Nanobody mutations at the surface of an HPr family phosphocarrier protein

The target was an HPr family phosphocarrier protein from an unclassified member of the Oscillospiraceae; the sequence shown may be one domain of it. HPr proteins are best known for relaying phosphate groups in bacterial sugar uptake.

Target sequence: MEMKIRLATVQDAAMFVTKMENIAGDADLKLGSRTVDAKSLIGVLQLGVGQETVLDIHSDQEGERMKDVLKAYIV

The binder was a nanobody, a single antibody domain that makes most of its contacts through three loops called CDR1, CDR2 and CDR3. Residues in both proteins are numbered sequentially along the chain shown, not by an antibody scheme.

Starting nanobody: QVQLVESGGGLVQAGGSLRLSCAASGYSISDFFIGWYRQAPGKERELVAGILIDIDRSYYADSVKGRFTISRDNAKNTVYLQMNSLKPEDTAVYYCAAQSTYVNDFPYWGQGTQVTVSS

Backbone model:
Amino acid sequence: MEMKIRLATVQDAAMFVTKMENIAGDADLKLGSRTVDAKSLIGVLQLGVGQETVLDIHSDQEGERMKDVLKAYIV
Amino acid sequence: QVQLVESGGGLVQAGGSLRLSCAASGYSISDFFIGWYRQAPGKERELVAGILIDIDRSYYADSVKGRFTISRDNAKNTVYLQMNSLKPEDTAVYYCAAQSTYVNDFPYWGQGTQVTVSS
Repeated sequence: MEMKIRLATVQDAAMFVTKMENIAGDADLKLGSRTVDAKSLIGVLQLGVGQETVLDIHSDQEGERMKDVLKAYIV
Repeated sequence: QVQLVESGGGLVQAGGSLRLSCAASGYSISDFFIGWYRQAPGKERELVAGILIDIDRSYYADSVKGRFTISRDNAKNTVYLQMNSLKPEDTAVYYCAAQSTYVNDFPYWGQGTQVTVSS
């Protein structure tokens, strides 16, 4: 399941990663051709903050559950 | 205005150690994420280690986990990167950068320090 998100600050990125640690399965954060592990703060910050990115939660069940949890970041 | 000065780079044999310093001046770094980036010739700059100063929590890329340790000295307004078990693949210019934790603003960058690991 894919959704567009923006993490405005380093604090937002850190809170996002904390929330992502609770999902089963893999999740990726994508910017153009770059892909990083959405569960890794170093990976997420490698893309930089403030940019529109695509979150890909590999489990559709987890993705649906996370829509409400992540709604502050969804653009 | 924050100014960052890196030091501690040099030439070292594989398996050796170096400690890099990132000294901040002008303002306290307490509301910043301090990251160590590296850039090898022909490669993109990559974030390898970082610290959220206000909660004193450190983060590492998988490629350096267990070998590199980030720390700080508040009295000196300085962040350190202890690099152990160095490999030729660690050869790069190392930069520290200060990114505001709470505001979306441009990072402050140091000028970089060269680390060369010979086999």

The site on the target was built mainly from helix residues V10, Q11, L41, I42, L45 and Q46, with R34 on a strand and R6, A8, T9, V49 and G50 in loops. It was therefore a largely nonpolar patch with polar and charged residues among it. In the starting model, binder F33 in CDR1 rested against target V10 and L45. Binder Y59 in CDR2 covered L41 and I42, and framework residue L47 sat on I42 and L45. The backbones of binder R45 and L47 each hydrogen-bonded to Q46. In CDR3, Q99 touched V10, T101 paired backbone to backbone with V10 and Q11 and also lay against Q11, Y102 covered Q11, and N104 lay on A8.

Each mutant below was built on the parent, meaning the best design so far, and compared with it. Both the structures and the binding outcomes came from computation; nothing here was measured at the bench.

Per the prediction, Y59L appeared to boost binding. The mutation sat in CDR2, where the parent's tyrosine packed against target L41 and I42. The new leucine kept both of those contacts, and binder T101, in CDR3, gained packing on V10. A plausible reason is that a purely nonpolar side chain suits this leucine and isoleucine pair better than one carrying a hydroxyl. Y59L became the parent.

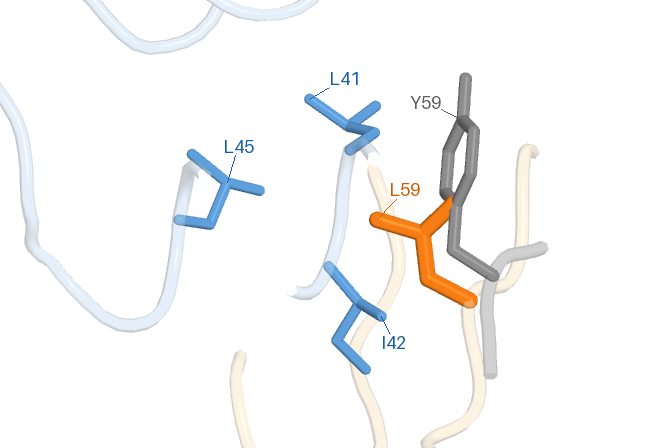
Close-up of Y59L, with the old side chain in gray, the new one in orange and target residues L41, I42 and L45 in blue. Throughout, dashed lines are the polar contacts of just the one model drawn; a bond that most other predictions lack is treated as absent in the text.

Checked in silico, F33I looked like a severe binder downgrade. F33, in CDR1, had packed its aromatic ring on target V10 and L45. With isoleucine there, the model no longer settled on a reliable placement of the binder, so no new contacts can be read for it. Isoleucine is also nonpolar, so greasiness alone was probably not enough; the loss of the flat, larger ring may be what mattered. The parent stayed as it was.

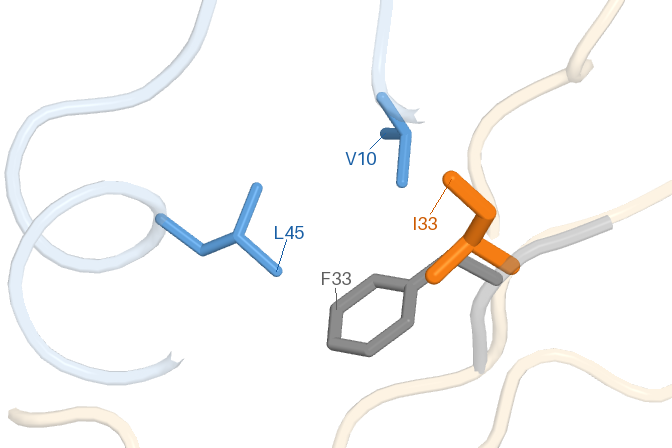
Close-up of F33I, the variant laid onto the earlier design's pose, with target residues V10 and L45.

For this binder, F33Y + L52H + L59A + V103T hindered predicted binding badly. In the parent, F33 packed on V10 and L45, L59 packed on L41 and I42, and L52 in CDR2 and V103 in CDR3 made only slight contact with V10 and T9 respectively. The mutant gave no dependable pose, so its own contacts are unknown. Three of the changes brought in more polar side chains and L59A cut away nonpolar bulk, which may have weakened the greasy contact as a whole. The blame cannot be divided among the four. The parent was kept.

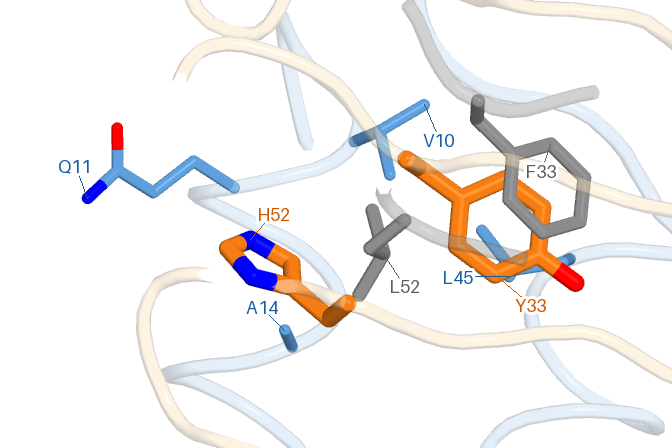
Close-up of F33Y and L52H, with target residues V10, Q11, A14 and L45.

With R57G + L59I + T101I + Y102I, the predicted hold of the binder on the target loosened greatly. Before the change, R57 in CDR2 grazed A14 and L41, L59 covered L41 and I42, and Y102 in CDR3 lay on Q11. T101 paired with V10 and Q11 through its backbone and packed on V10. Afterwards the placement was too uncertain to interpret. The set removed a charge and an aromatic ring and altered the shape of two more side chains, and any of these could have contributed. The mutant was dropped.

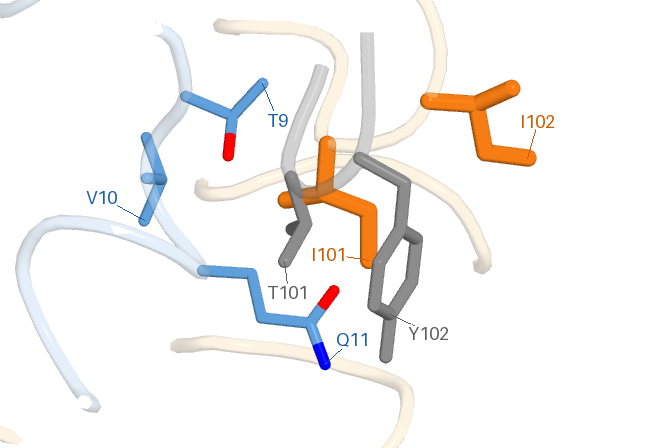
Close-up of T101I and Y102I, the variant laid onto the earlier design's pose, with target residues T9, V10 and Q11.

The F33I + L52M + T101I + Y102F variant was predicted to bind the target much worse. It touched CDR1, CDR2 and CDR3 at once: F33 on V10 and L45, L52 lightly against V10, T101 with its backbone pairing to V10 and Q11, and Y102 on Q11. Again the computed complex had no trustworthy arrangement. F33I had already done great harm alone in this same parent, so it probably accounted for much of the damage here, but the other three mutations were not tested separately. The parent did not change.

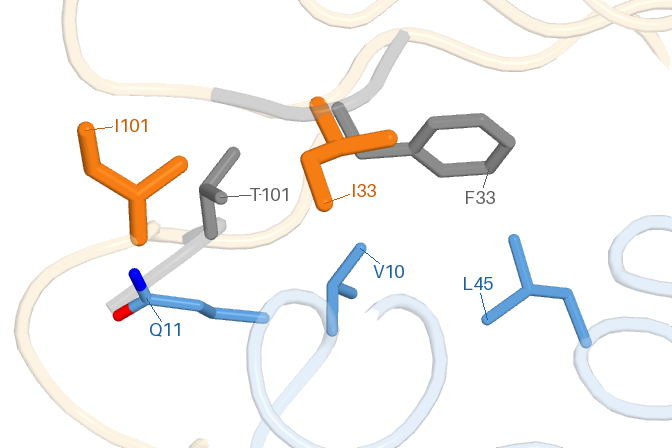
Close-up of T101I and F33I, the variant laid onto the earlier design's pose, with target residues V10, Q11 and L45.

Bottom line on N104R: much poorer predicted binding. N104, in CDR3, was a neutral polar residue resting on target A8. Arginine there is longer and positively charged, and the model could not place the resulting binder with confidence. The surrounding site includes R6, also positive, so repulsion between like charges is a reasonable inference. The parent kept its asparagine.

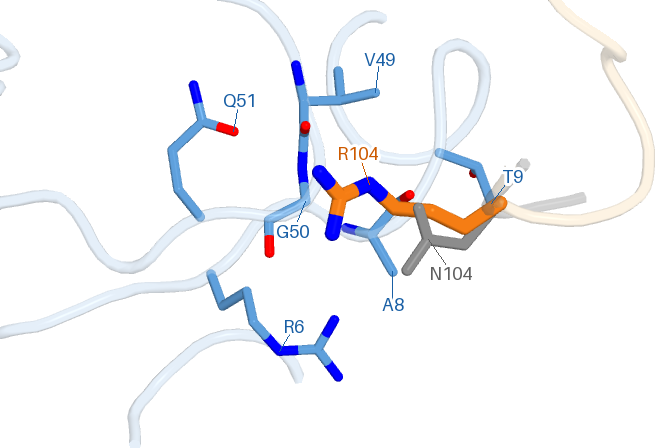
Close-up of N104R, the variant laid onto the earlier design's pose, with target residues R6, A8, T9, V49, G50 and Q51.

Per the prediction, I53V + S58A + S100R + T101V appeared to boost binding. I53 and S58, both in CDR2, had no steady contact with the target before or after. In CDR3, residue 100 grazed V10 both as serine and as arginine. The visible difference was at 101: valine kept the backbone hydrogen bonds with V10 and Q11 and packed on both residues, where threonine had packed only on V10. Swapping a hydroxyl for a methyl may have favored that contact, although four mutations came together and none can claim the gain. All four were carried forward in the new parent.

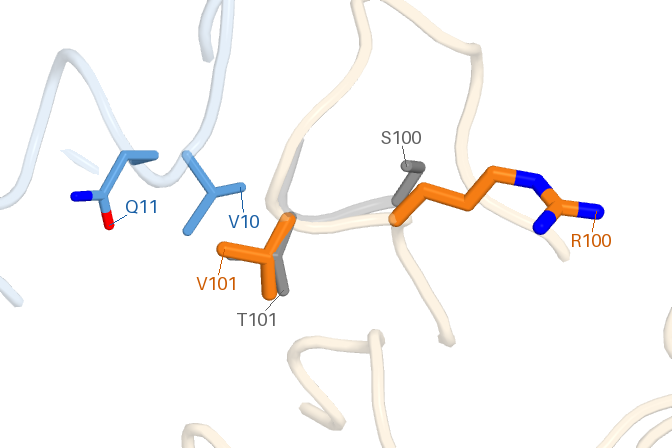
Close-up of T101V and S100R, with target residues V10 and Q11.

Checked in silico, L59Y looked like a severe binder downgrade. This put back the tyrosine found at the start, now in the improved parent. It still packed on L41 and I42, just as leucine had, but framework residue L47 lost its packing on Q46. That small loss hardly explains so large a drop. The direction did agree with the first mutant, where leucine was favored over tyrosine at the same place. Leucine stayed in the parent.

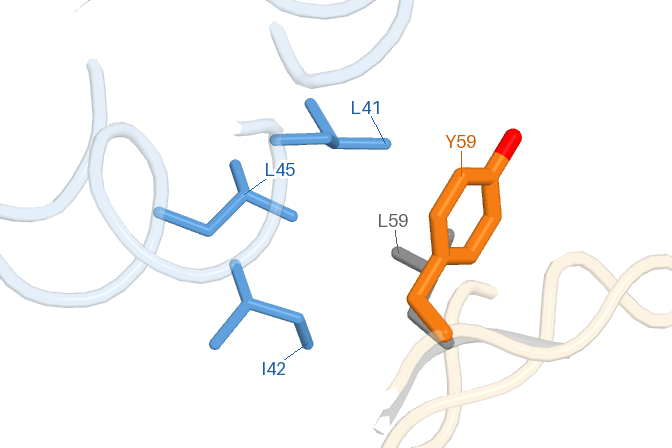
Close-up of L59Y, with target residues L41, I42 and L45.

For this binder, L52F + L59Y + V101T + V103A hindered predicted binding badly. There was one apparent gain: F52 packed on V10 and L41, where L52 had made only slight contact. Y59 still covered L41 and I42, and A103 still grazed T9 as valine had. At 101, however, threonine kept its backbone pairing only with Q11, losing both the pairing with V10 and the side-chain packing on V10 and Q11. L59Y alone had already been very costly, so the new phenylalanine contact evidently could not make up for the set as a whole. The parent was retained.

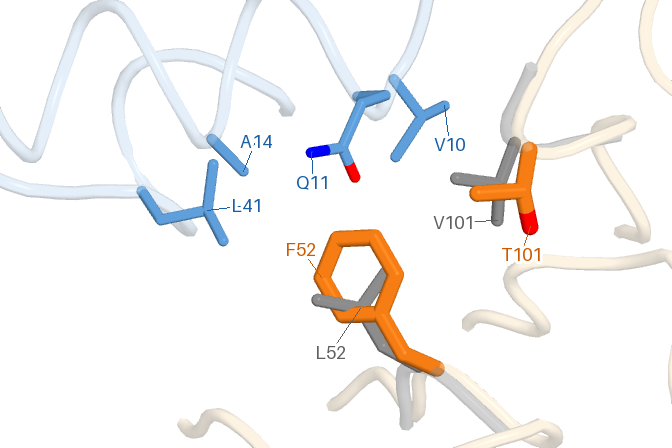
Close-up of V101T and L52F, with target residues V10, Q11, A14 and L41.

With A58T + L59Y + R100D + P107A, the predicted hold of the binder on the target loosened greatly. A58 in CDR2 and P107 in CDR3 had no steady target contact in the parent, R100 only grazed V10, and L59 packed on L41 and I42. No reliable pose emerged for the mutant. L59Y, harmful by itself in this parent, was a likely contributor; the reversal of charge at 100 may have been another, but that was not isolated. None of the four was kept.

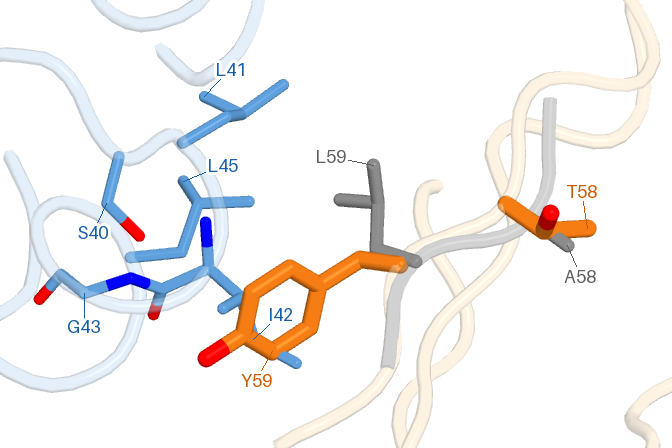
Close-up of L59Y and A58T, the variant laid onto the earlier design's pose, with target residues S40, L41, I42, G43 and L45.

The L52S variant was predicted to bind the target much worse. L52, in CDR2, made only light contact with V10 and L41, yet replacing it left the model without a settled complex. Serine is smaller and polar, so the likeliest reading is that this spot beside two nonpolar target residues needs greasy bulk. A slight contact in a model is not proof that a residue is expendable. L52 remained.

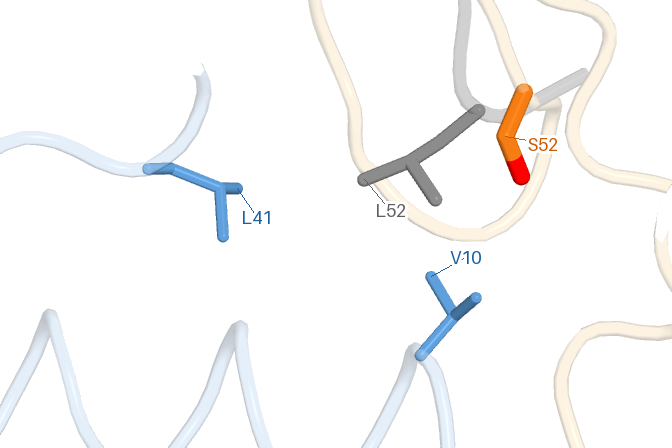
Close-up of L52S, with target residues V10 and L41.

Bottom line on F33Y: much poorer predicted binding. In this parent, F33 in CDR1 packed on L45. Tyrosine keeps the aromatic ring and adds a hydroxyl, but the computed placement became unreliable. The added polar group may have been poorly matched to a nonpolar neighbor. Here the mutation stood alone, so the drop belonged to it, and phenylalanine was kept.

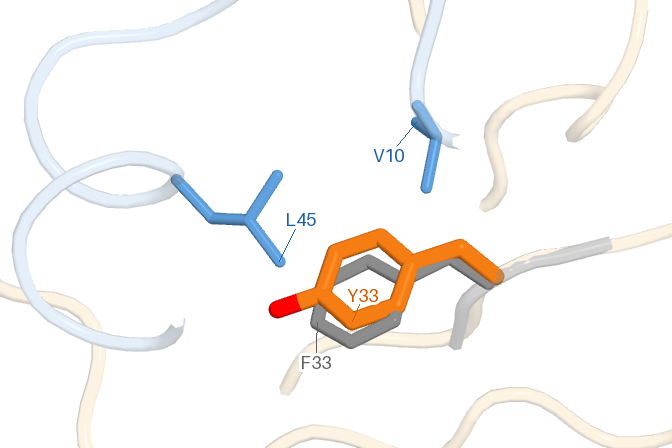
Close-up of F33Y, with target residues V10 and L45.

Per the prediction, V101R appeared to compromise binding, though less drastically than many of the mutants before it. The CDR3 backbone kept its hydrogen bonds with V10 and Q11, the arginine still packed on both, and it even added a hydrogen bond to Q11. More contacts did not mean a better design. One possible reason is the cost of holding a charged side chain against nonpolar V10. The parent kept V101.

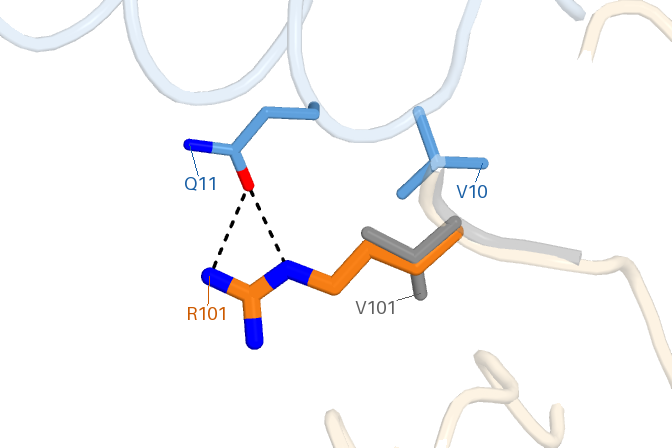
Close-up of V101R, with target residues V10 and Q11.

Checked in silico, N104E looked like a large binder upgrade. Asparagine in CDR3 had packed on A8. Glutamate kept that contact and formed a salt bridge with target R6. This was a single mutation, so the predicted gain was its own, and the pairing of opposite charges is the natural explanation. It also fits the earlier failure of arginine at this position. N104E became the parent.

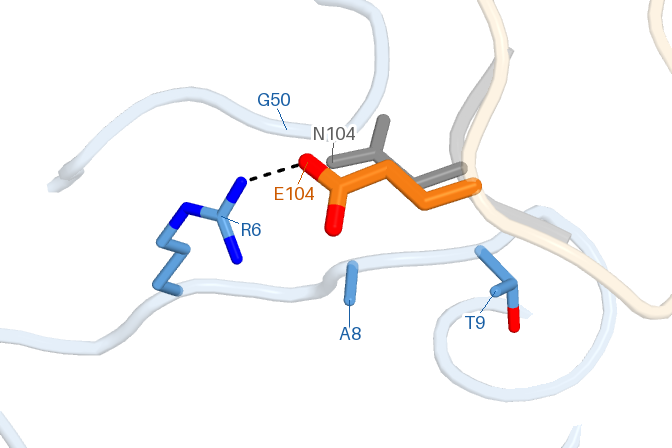
Close-up of N104E, with target residues R6, A8, T9 and G50.

For this binder, R57N + R100G + V101I + E104I hindered predicted binding badly. The parent's R57 grazed L41, R100 grazed V10, V101 combined backbone hydrogen bonds with packing on V10 and Q11, and E104 held R6 and A8. The mutant had no confident placement. Isoleucine at 104 cannot form a salt bridge with R6, which probably hurt, but the other three changes clouded the picture. The parent stood.

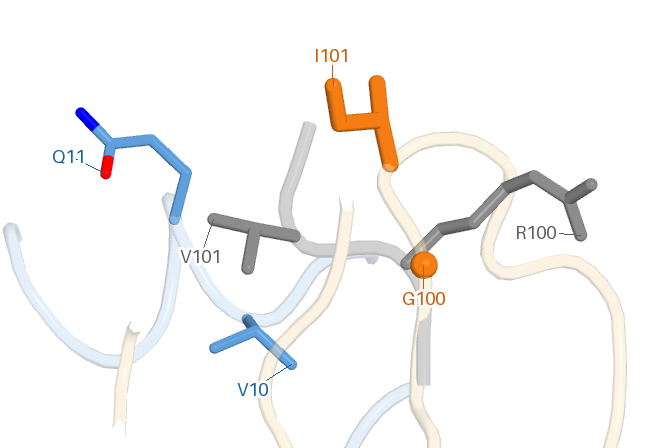
Close-up of V101I and R100G, the variant laid onto the earlier design's pose, with target residues V10 and Q11.

With R100V, the predicted hold of the binder on the target loosened greatly. Residue 100, in CDR3, made only a slight contact with V10 as arginine, and valine did the same. The mutation removed a positive charge and much of the side chain's length, but the contacts do not show why that should matter so much. The result is best remembered as a preference without a clear cause. Arginine was kept.

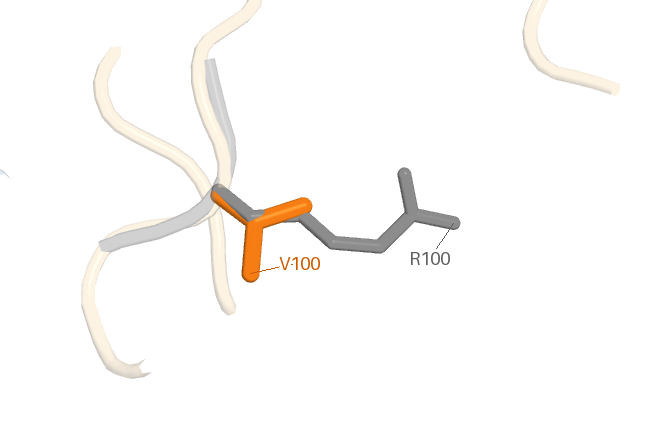
Close-up of R100V, where no target residue is close enough to be drawn.

The F33M + L59G + R100Y + V101L variant was predicted to bind the target worse. M33 still packed on V10 and L45, Y100 still grazed V10, and L101 kept the backbone pairing but packed only on V10. G59, with no side chain to offer, was left with a slight touch on I42 where leucine had covered L41 and I42. Elsewhere there were gains: L52 packed on V10, and the R57 side chain hydrogen-bonded to T18 and to the backbone of A14. The lost cover at 59 may have outweighed them, though the mutations were not separated. The parent was unchanged.

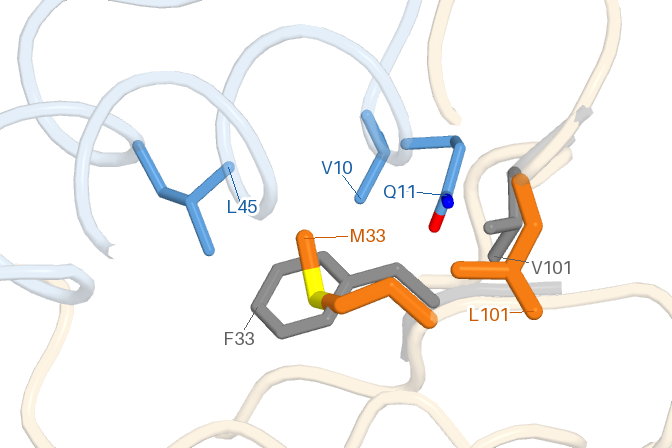
Close-up of V101L and F33M, with target residues V10, Q11 and L45.

Bottom line on F33Y, now tried in the parent carrying E104: much poorer predicted binding. This time the pose could be read, and tyrosine packed on V10 and L45 exactly as phenylalanine had. The listed contacts therefore do not explain the drop; an ill-placed hydroxyl beside nonpolar residues remains a fair guess. F33 was kept.

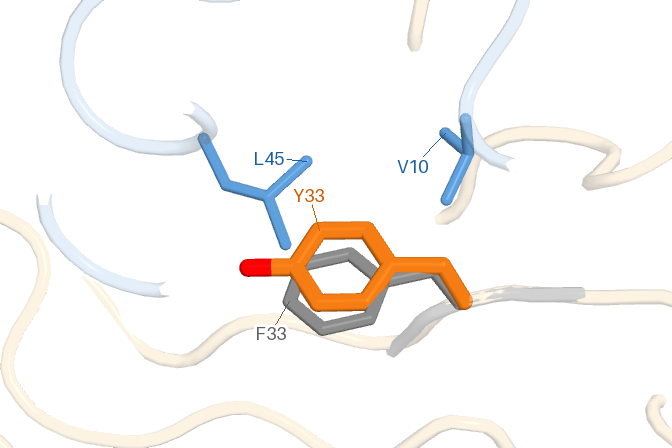
Close-up of F33Y, with target residues V10 and L45.

The best design overall was thus the parent carrying I53V + S58A + Y59L + S100R + T101V + N104E. It was predicted to bind far better than the starting nanobody, with a confidently modelled interface.

Final nanobody: QVQLVESGGGLVQAGGSLRLSCAASGYSISDFFIGWYRQAPGKERELVAGILVDIDRALYADSVKGRFTISRDNAKNTVYLQMNSLKPEDTAVYYCAAQRVYVEDFPYWGQGTQVTVSS

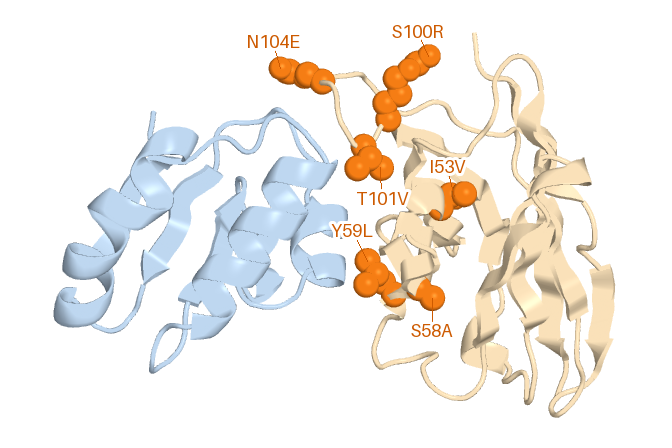
The whole final complex, with the target in pale blue, the binder in pale orange and the side chains that differ from the start as orange spheres.

What did this target want from a binder, as far as the predictions went? At 33, they favored phenylalanine against V10 and L45. Isoleucine and tyrosine each failed alone, and methionine appeared only in a losing group. At 59, they favored leucine over L41 and I42. Tyrosine was worse in direct comparison, while alanine, isoleucine and glycine were seen only in losing combinations. At 52, leucine was favored over serine despite its light contact; larger or more polar choices there were never tested alone.

At 104, the predictions favored a negative side chain that could pair with R6 while resting on A8. Arginine was strongly disfavored, and isoleucine did poorly as part of a group. At 101, they favored a small nonpolar valine on a backbone that hydrogen-bonded with V10 and Q11. Arginine was worse alone, but the evidence against threonine, isoleucine and leucine came from grouped mutations. At 100, arginine was favored over valine for reasons the contacts did not reveal. L47, on I42, L45 and Q46, and Q99, on V10, also carried part of the interface but were never varied. Y102, on Q11, was changed only within losing groups.

The broader lesson is to match greasy side chains to the V10, L41, I42 and L45 patch, put a negative charge near R6, and avoid positive charge there or stray polar groups on the patch. Contacts alone were an imperfect guide: some mutants kept or even gained them and were still predicted to bind worse.